Engineer: The site on this Aureimonas DUF427 domain-containing protein is mostly loops, with charged side chains mixed among nonpolar ones. How does a nanobody bury one kind while satisfying the other?

The target sequence is: MSAVSQSTLRVEREPQPVNVTFHDTVIASTTEALRLYEGNREPVLYIPREHVEMAYFDESDKRTTCPLKGEARYWSISAGGYGETDAVWSYDDPKPAARQIAGYLAFYPDKVRIVVGQGK

The starting nanobody is: QVQLVESGGGLVQPGGSLRLSCVDSRSTYSNDYYNWYRQAPGKERELVAALLFDDNTLYADSVKGRFTISRDNAKNTVYLQMRDLKPEDTAVYYCNLTLDPGRSDNPWGQGTQVTVSS

Structure prediction before any mutation:
Amino acid sequence: MSAVSQSTLRVEREPQPVNVTFHDTVIASTTEALRLYEGNREPVLYIPREHVEMAYFDESDKRTTCPLKGEARYWSISAGGYGETDAVWSYDDPKPAARQIAGYLAFYPDKVRIVVGQGK
Amino acid sequence: QVQLVESGGGLVQPGGSLRLSCVDSRSTYSNDYYNWYRQAPGKERELVAALLFDDNTLYADSVKGRFTISRDNAKNTVYLQMRDLKPEDTAVYYCNLTLDPGRSDNPWGQGTQVTVSS
Repeated sequence: MSAVSQSTLRVEREPQPVNVTFHDTVIASTTEALRLYEGNREPVLYIPREHVEMAYFDESDKRTTCPLKGEARYWSISAGGYGETDAVWSYDDPKPAARQIAGYLAFYPDKVRIVVGQGK
Repeated sequence: QVQLVESGGGLVQPGGSLRLSCVDSRSTYSNDYYNWYRQAPGKERELVAALLFDDNTLYADSVKGRFTISRDNAKNTVYLQMRDLKPEDTAVYYCNLTLDPGRSDNPWGQGTQVTVSS
């Protein structure tokens, strides 16, 4: 499609550990997170699927399409007696510009707690 | 809720031009991508053009060089200028937003019909 789209997306490794919790449950813990920069949007952390506790997730029928990244799939979280709808997404078969994040999971920061590094 | 209204379609001869408009009822600039899609009878909806962040643009190969997406922030309007129209451009054209991701009630509107026929 277009090479101009690569100037909009930039992926960097996050060198610090990333932990994601949902209420009192740790749902992801990794040292291999990727940080996606997309224009002036807030950067998004993408976590390798193998470092995420997928047993807490219920696949959603929700789909969205991005002209740069492709189609996103969604999951809801169910853990510890709590639930949150469509809190997790992934581009499992992304467009070429987003190939580096294929299959990685991202989380809405207002629906989970994301801590980079030691955190507080 | 985001409300985008398409207009400007019509009947045009091959080689002709049309300018489609997409009015965004929101009053503030956002970090969302504005898209034009089209759907011909019996076909899936396809991306035609996108106005990306910092006014970068993306076009389908079939329309590159003939279509131009732009915006006028004072009017909260995004345009699709179509030139050198061909019969295969016949479709209903839709505008919508790409919010990153899962942040929108962004239903498809009725669109605006473009018919290219001699």

Analyst: All structures and outcomes here are computed predictions, unchecked by experiment. Numbering is sequential along each chain rather than by an antibody scheme. Each variant edits the baseline, the best binder so far, and is compared with it.

Engineer: Weaker or stronger with Y33E/R103G?

Analyst: Predicted weaker. In CDR1, binder Y33 hydrogen-bonds to target E38 and lies against E38, C66 and P67. In CDR3, binder R103 touches target Y108 and pairs with D110. The variant has no reliable pose. Glutamate could repel E38, but either edit may be responsible.

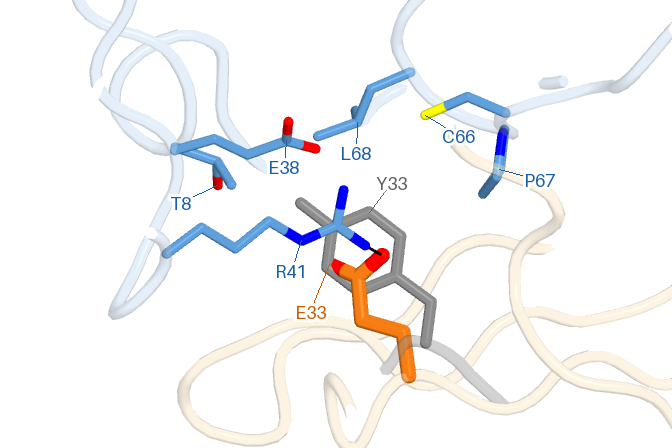
Y33E near target E38, C66 and P67, with the old side chain gray, the new one orange and target residues blue. Only one of the repeated predictions is pictured each time, with dashes for its possible hydrogen bonds; the description keeps to bonds found in a majority of the models.

Engineer: Is G102P a help, a hindrance or neither?

Analyst: Neither, in the prediction, so the baseline stays. This CDR3 glycine makes backbone hydrogen bonds to target K62, Y74 and Y108. Proline keeps only the last and rests against target W89. Binder L52 gains target P67, but binder P101 leaves target Y74 and binder R103 loses its contacts. Gains and losses seem to cancel.

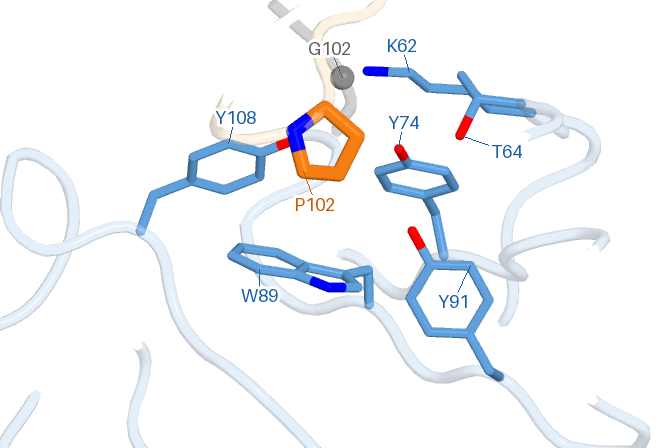
G102P among target K62, Y74, W89 and Y108.

Engineer: Does Y33D gain or lose affinity?

Analyst: It is predicted to lose affinity, with no dependable pose. Aspartate is short and negative, so it probably cannot replace the ring's cover over target C66 and P67 or its hydrogen bond to E38.

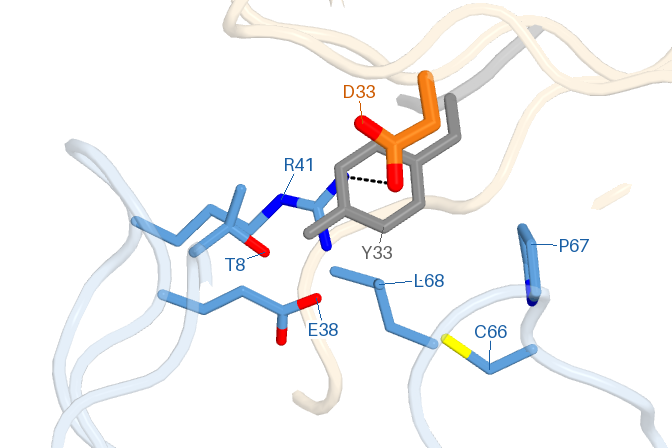
Y33D beside target E38, C66 and P67.

Engineer: Rank D32E/Y33R against the baseline.

Analyst: The baseline is predicted to bind far more strongly. Binder D32, in CDR1, only grazes target R41, so losing the Y33 ring is the likelier cause. No convincing pose emerges to check that.

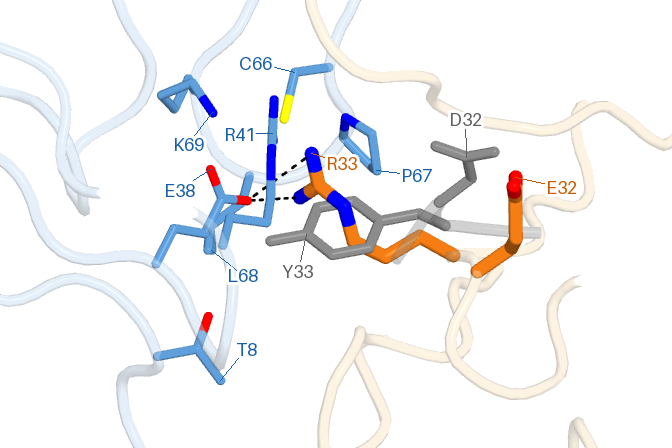
D32E/Y33R near target E38, R41 and P67.

Engineer: Is N35R/T57V enhancing, neutral or detrimental?

Analyst: Detrimental, as modelled. Binder N35, in CDR1, sits against target P67, while binder T57, in CDR2, just brushes target S2 and V4. Arginine may be too long for the space beside P67, though the pose is uncertain and the edits are not separated.

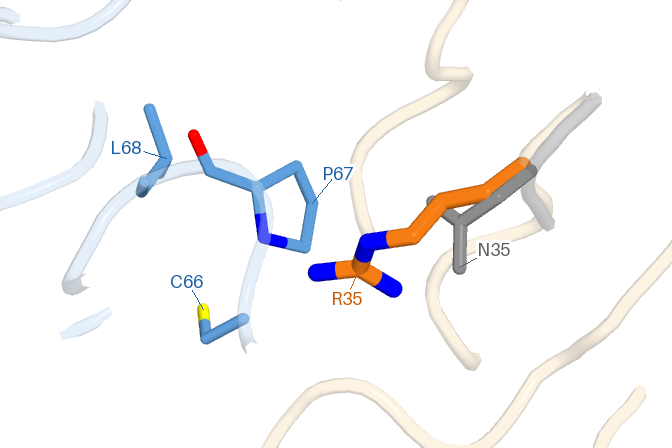
N35R, laid onto the baseline pose, by target C66, P67 and L68.

Engineer: Would I regret ordering N35R/Y59K?

Analyst: Probably; predicted binding worsens, again without a trustworthy pose. Binder Y59, in CDR2, has no lasting target contact. Suspicion falls on N35R, common to both variants, though it is never tested alone.

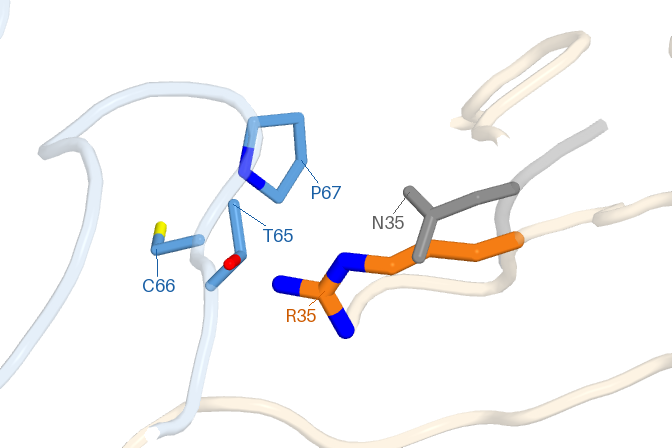
N35R near target T65, C66 and P67.

Engineer: Weaker or stronger with Y33R alone?

Analyst: Far weaker in the prediction, with no settled pose, so D32E is not needed for the drop. Arginine might be expected to pair with target E38, but target R41 is also close. Since both charges fare poorly here, I infer that the aromatic ring matters.

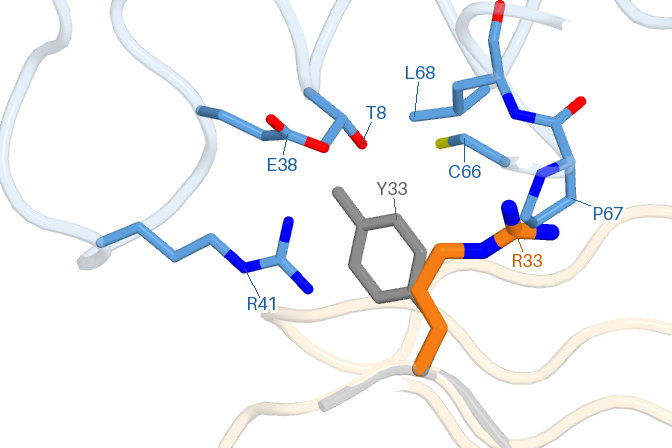
Y33R, laid onto the baseline pose, near target E38, R41 and P67.

Engineer: What is your verdict on A50W/F53L?

Analyst: A predicted hindrance. In CDR2, binder A50 meets target P67 and binder F53 covers target G39. Tryptophan could crowd P67, and leucine gives up a flat face against the glycine. With the pose unresolved, I cannot divide the blame.

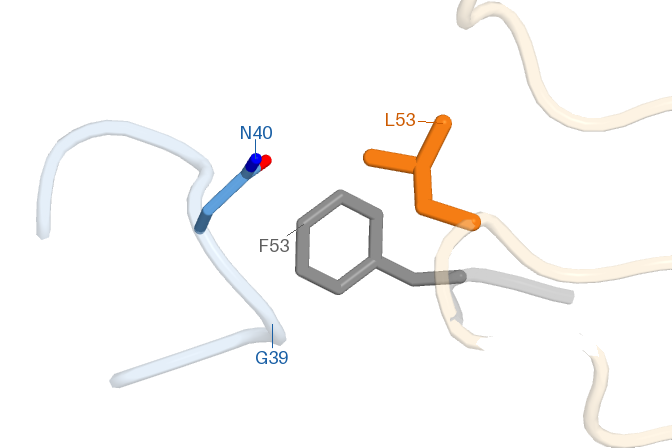
F53L, laid onto the baseline pose, beside target G39 and N40.

Engineer: Does L52I/D54N gain or lose affinity?

Analyst: It gains predicted affinity and becomes the baseline. In CDR2, binder L52 only skims target T8 and P67, whereas isoleucine settles against target L68, as binder F53 now does too. Binder position 54 has no stable contact either way. Better nonpolar burial is a plausible reason, but neither edit is isolated.

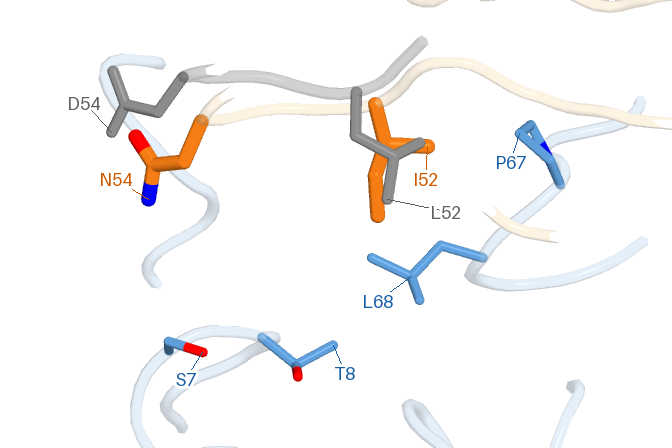
L52I/D54N near target T8, P67 and L68.

Engineer: How does G102S rank against this baseline?

Analyst: They look equivalent in the prediction. Binder G102 now has just its backbone hydrogen bond to target Y108, and serine keeps that without adding a contact of its own. Binder D61 gains a hydrogen bond to target S2, to no evident benefit. Glycine stays.

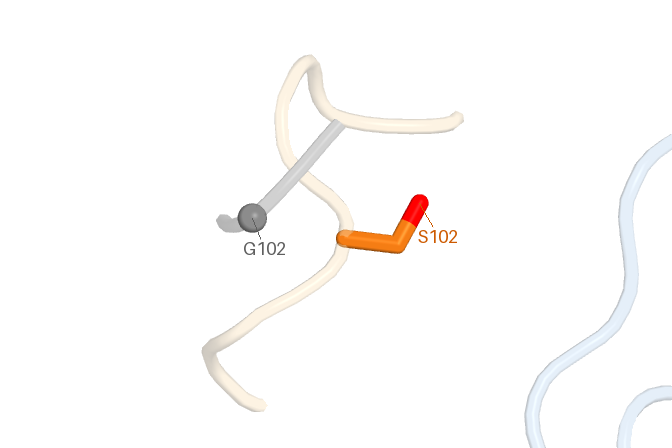
G102S, with the old binder laid onto the new pose and no target residue close enough to draw.

Engineer: How would you classify D32S?

Analyst: Predicted neutral, so it is not kept. Aspartate and serine both hardly reach target R41, suggesting that this charge contributes little. Binder L58 picks up target L68 without shifting the outcome.

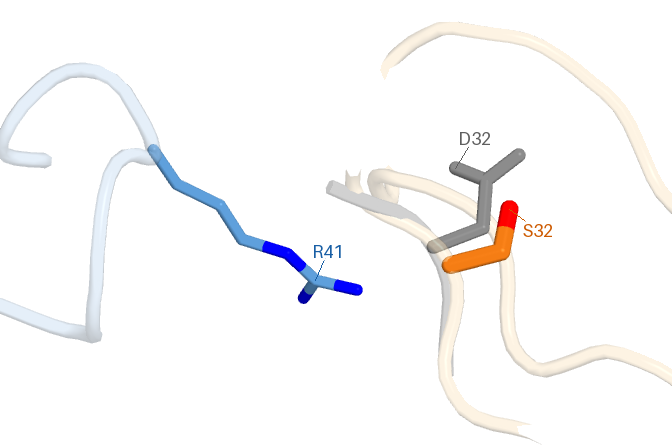
D32S beside target R41.

Engineer: Is T98I/P101K an order I'd regret?

Analyst: Probably; predicted binding is much worse, and no pose is credible. In CDR3, binder T98 nestles against target C66 and P67 and makes a backbone hydrogen bond to R41, which binder P101 now only grazes. Isoleucine may be too bulky, or lysine may loosen the loop and repel R41.

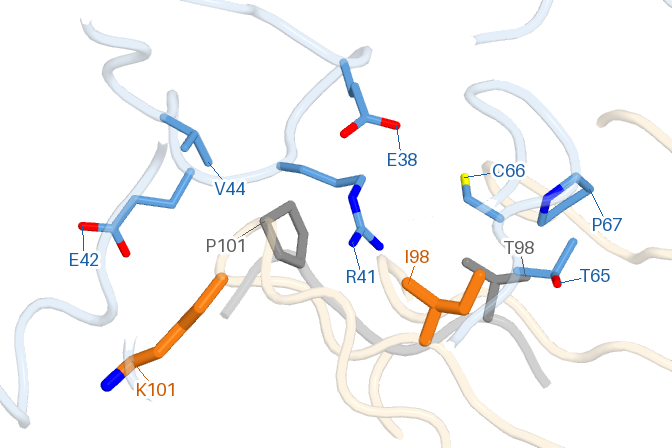
T98I/P101K near target R41, C66 and P67.

Engineer: Weaker or stronger with G102P on the present baseline?

Analyst: Predicted far stronger, and it becomes the baseline. Proline keeps the backbone hydrogen bond to target Y108 and adds its ring against W89. Binder P101 gains target Y108, while binder Y33 and L58 gain target L68. Earlier, this edit cost hydrogen bonds and other contacts; with L52I/D54N present, it sacrifices none. That may explain the difference, and proline may also stiffen CDR3 in a useful shape.

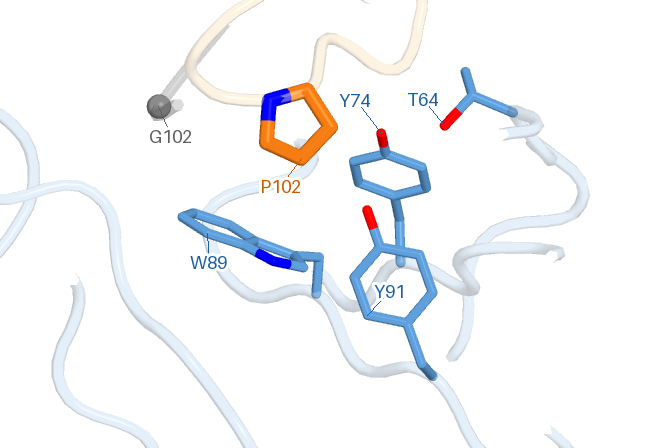
G102P near target Y74 and W89, with the old binder laid onto the new pose.

Engineer: Does T98D/P102H help or hinder?

Analyst: It is predicted to hinder greatly. Aspartate keeps the backbone bond to target R41 and adds a salt bridge, but leaves C66 and P67, while binder D100 loses its own bridge to R41. Histidine still touches target W89 and hydrogen-bonds to Y74, but drops the bond to Y108. Binder P101 also leaves that tyrosine. The new polar contacts apparently fail to repay the pair's losses.

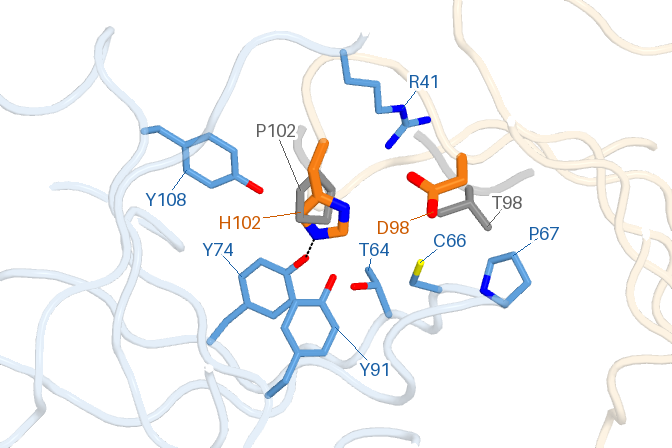
T98D/P102H among target R41, P67, Y74 and Y108.

Engineer: Does affinity rise or fall with I52T/S104F?

Analyst: Predicted affinity falls sharply. Threonine still meets target L68, though with less nonpolar surface. Binder S104, in CDR3, fits against target K62, Y74 and D86 and hydrogen-bonds to D86; phenylalanine holds none of these. Binder R103 also loses its backbone bond to target Y74. The serine looks important, but I52T may contribute.

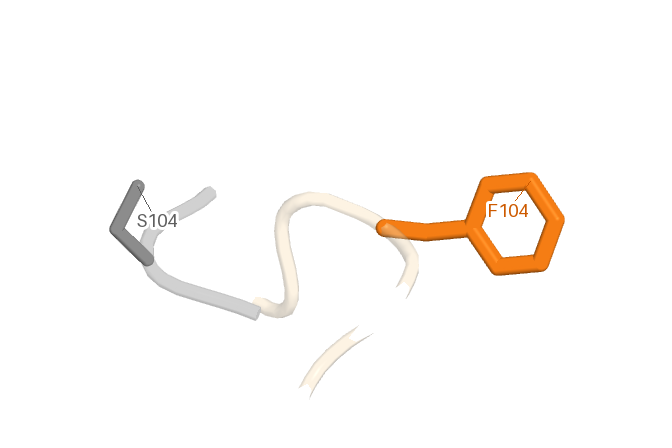
S104F, with the old binder laid onto the new pose and no target residue close enough to draw.

Engineer: Which binds more strongly, N56L or the baseline?

Analyst: The baseline, by a wide predicted margin. Binder N56, in CDR2, lightly touches target V4 and S7. Leucine makes firmer contact with V4, but binder F53 and L58 both leave target L68, and binder R103 loses its bond to target Y74. A gain at the edge seems to pull the binder off more valuable contacts.

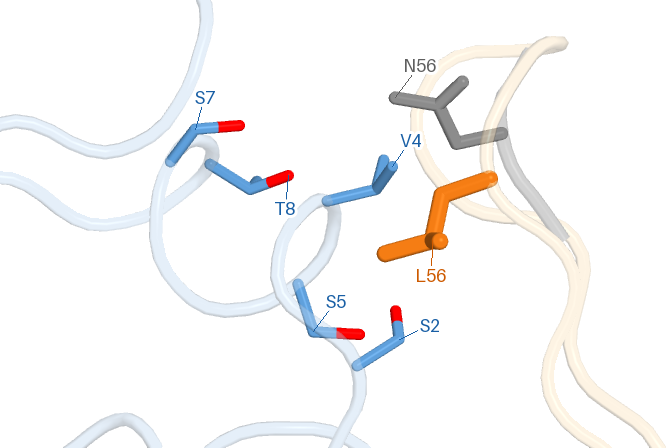
N56L near target V4 and S7.

Engineer: And where would you class A50V/D55E?

Analyst: Strongly detrimental, by prediction. Valine still touches target P67, but binder N35 and L58 lose it, and binder F53 loses target L68. Binder position 55, in CDR2, makes no persistent contact with either acid. Valine may wedge the surfaces apart, although it is not tested separately.

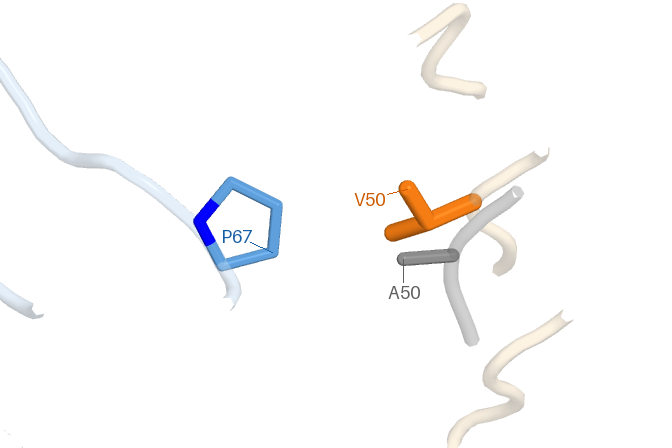
A50V against target P67.

Engineer: Which design comes out best overall?

Analyst: The one carrying L52I/D54N/G102P. It is predicted to bind far better than the start, with moderate confidence in its interface.

Its sequence is: QVQLVESGGGLVQPGGSLRLSCVDSRSTYSNDYYNWYRQAPGKERELVAALIFNDNTLYADSVKGRFTISRDNAKNTVYLQMRDLKPEDTAVYYCNLTLDPPRSDNPWGQGTQVTVSS

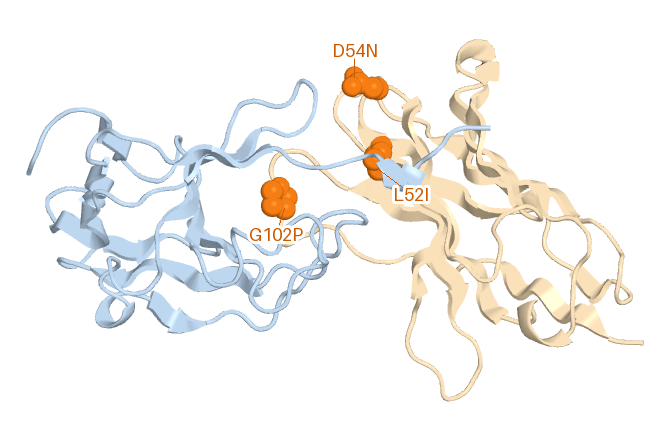
The final complex, with the target pale blue, the binder pale orange and side chains that differ from the start as orange spheres.

Engineer: So what does this target want from a binder?

Analyst: The predictions favor a close fit around target P67 and L68. That means aromatic Y33 on the binder, also hydrogen-bonding to target E38, compact residues at binder positions 35, 50 and 98, and nonpolar I52, F53 and L58. Target R41 takes backbone hydrogen bonds from binder N31 and T98 and a salt bridge from binder D100. At target W89 and Y108, the predictions favor binder prolines 101 and 102, with the latter paying off only alongside L52I/D54N. Small, polar binder S104 suits target D86.

They disfavor charge at binder position 33 and leucine at 56. Less certainly, since those edits come in pairs, they disfavor extra bulk at 35, 50, 98 and 104. A new contact is best avoided if it displaces the packing around target P67 and L68.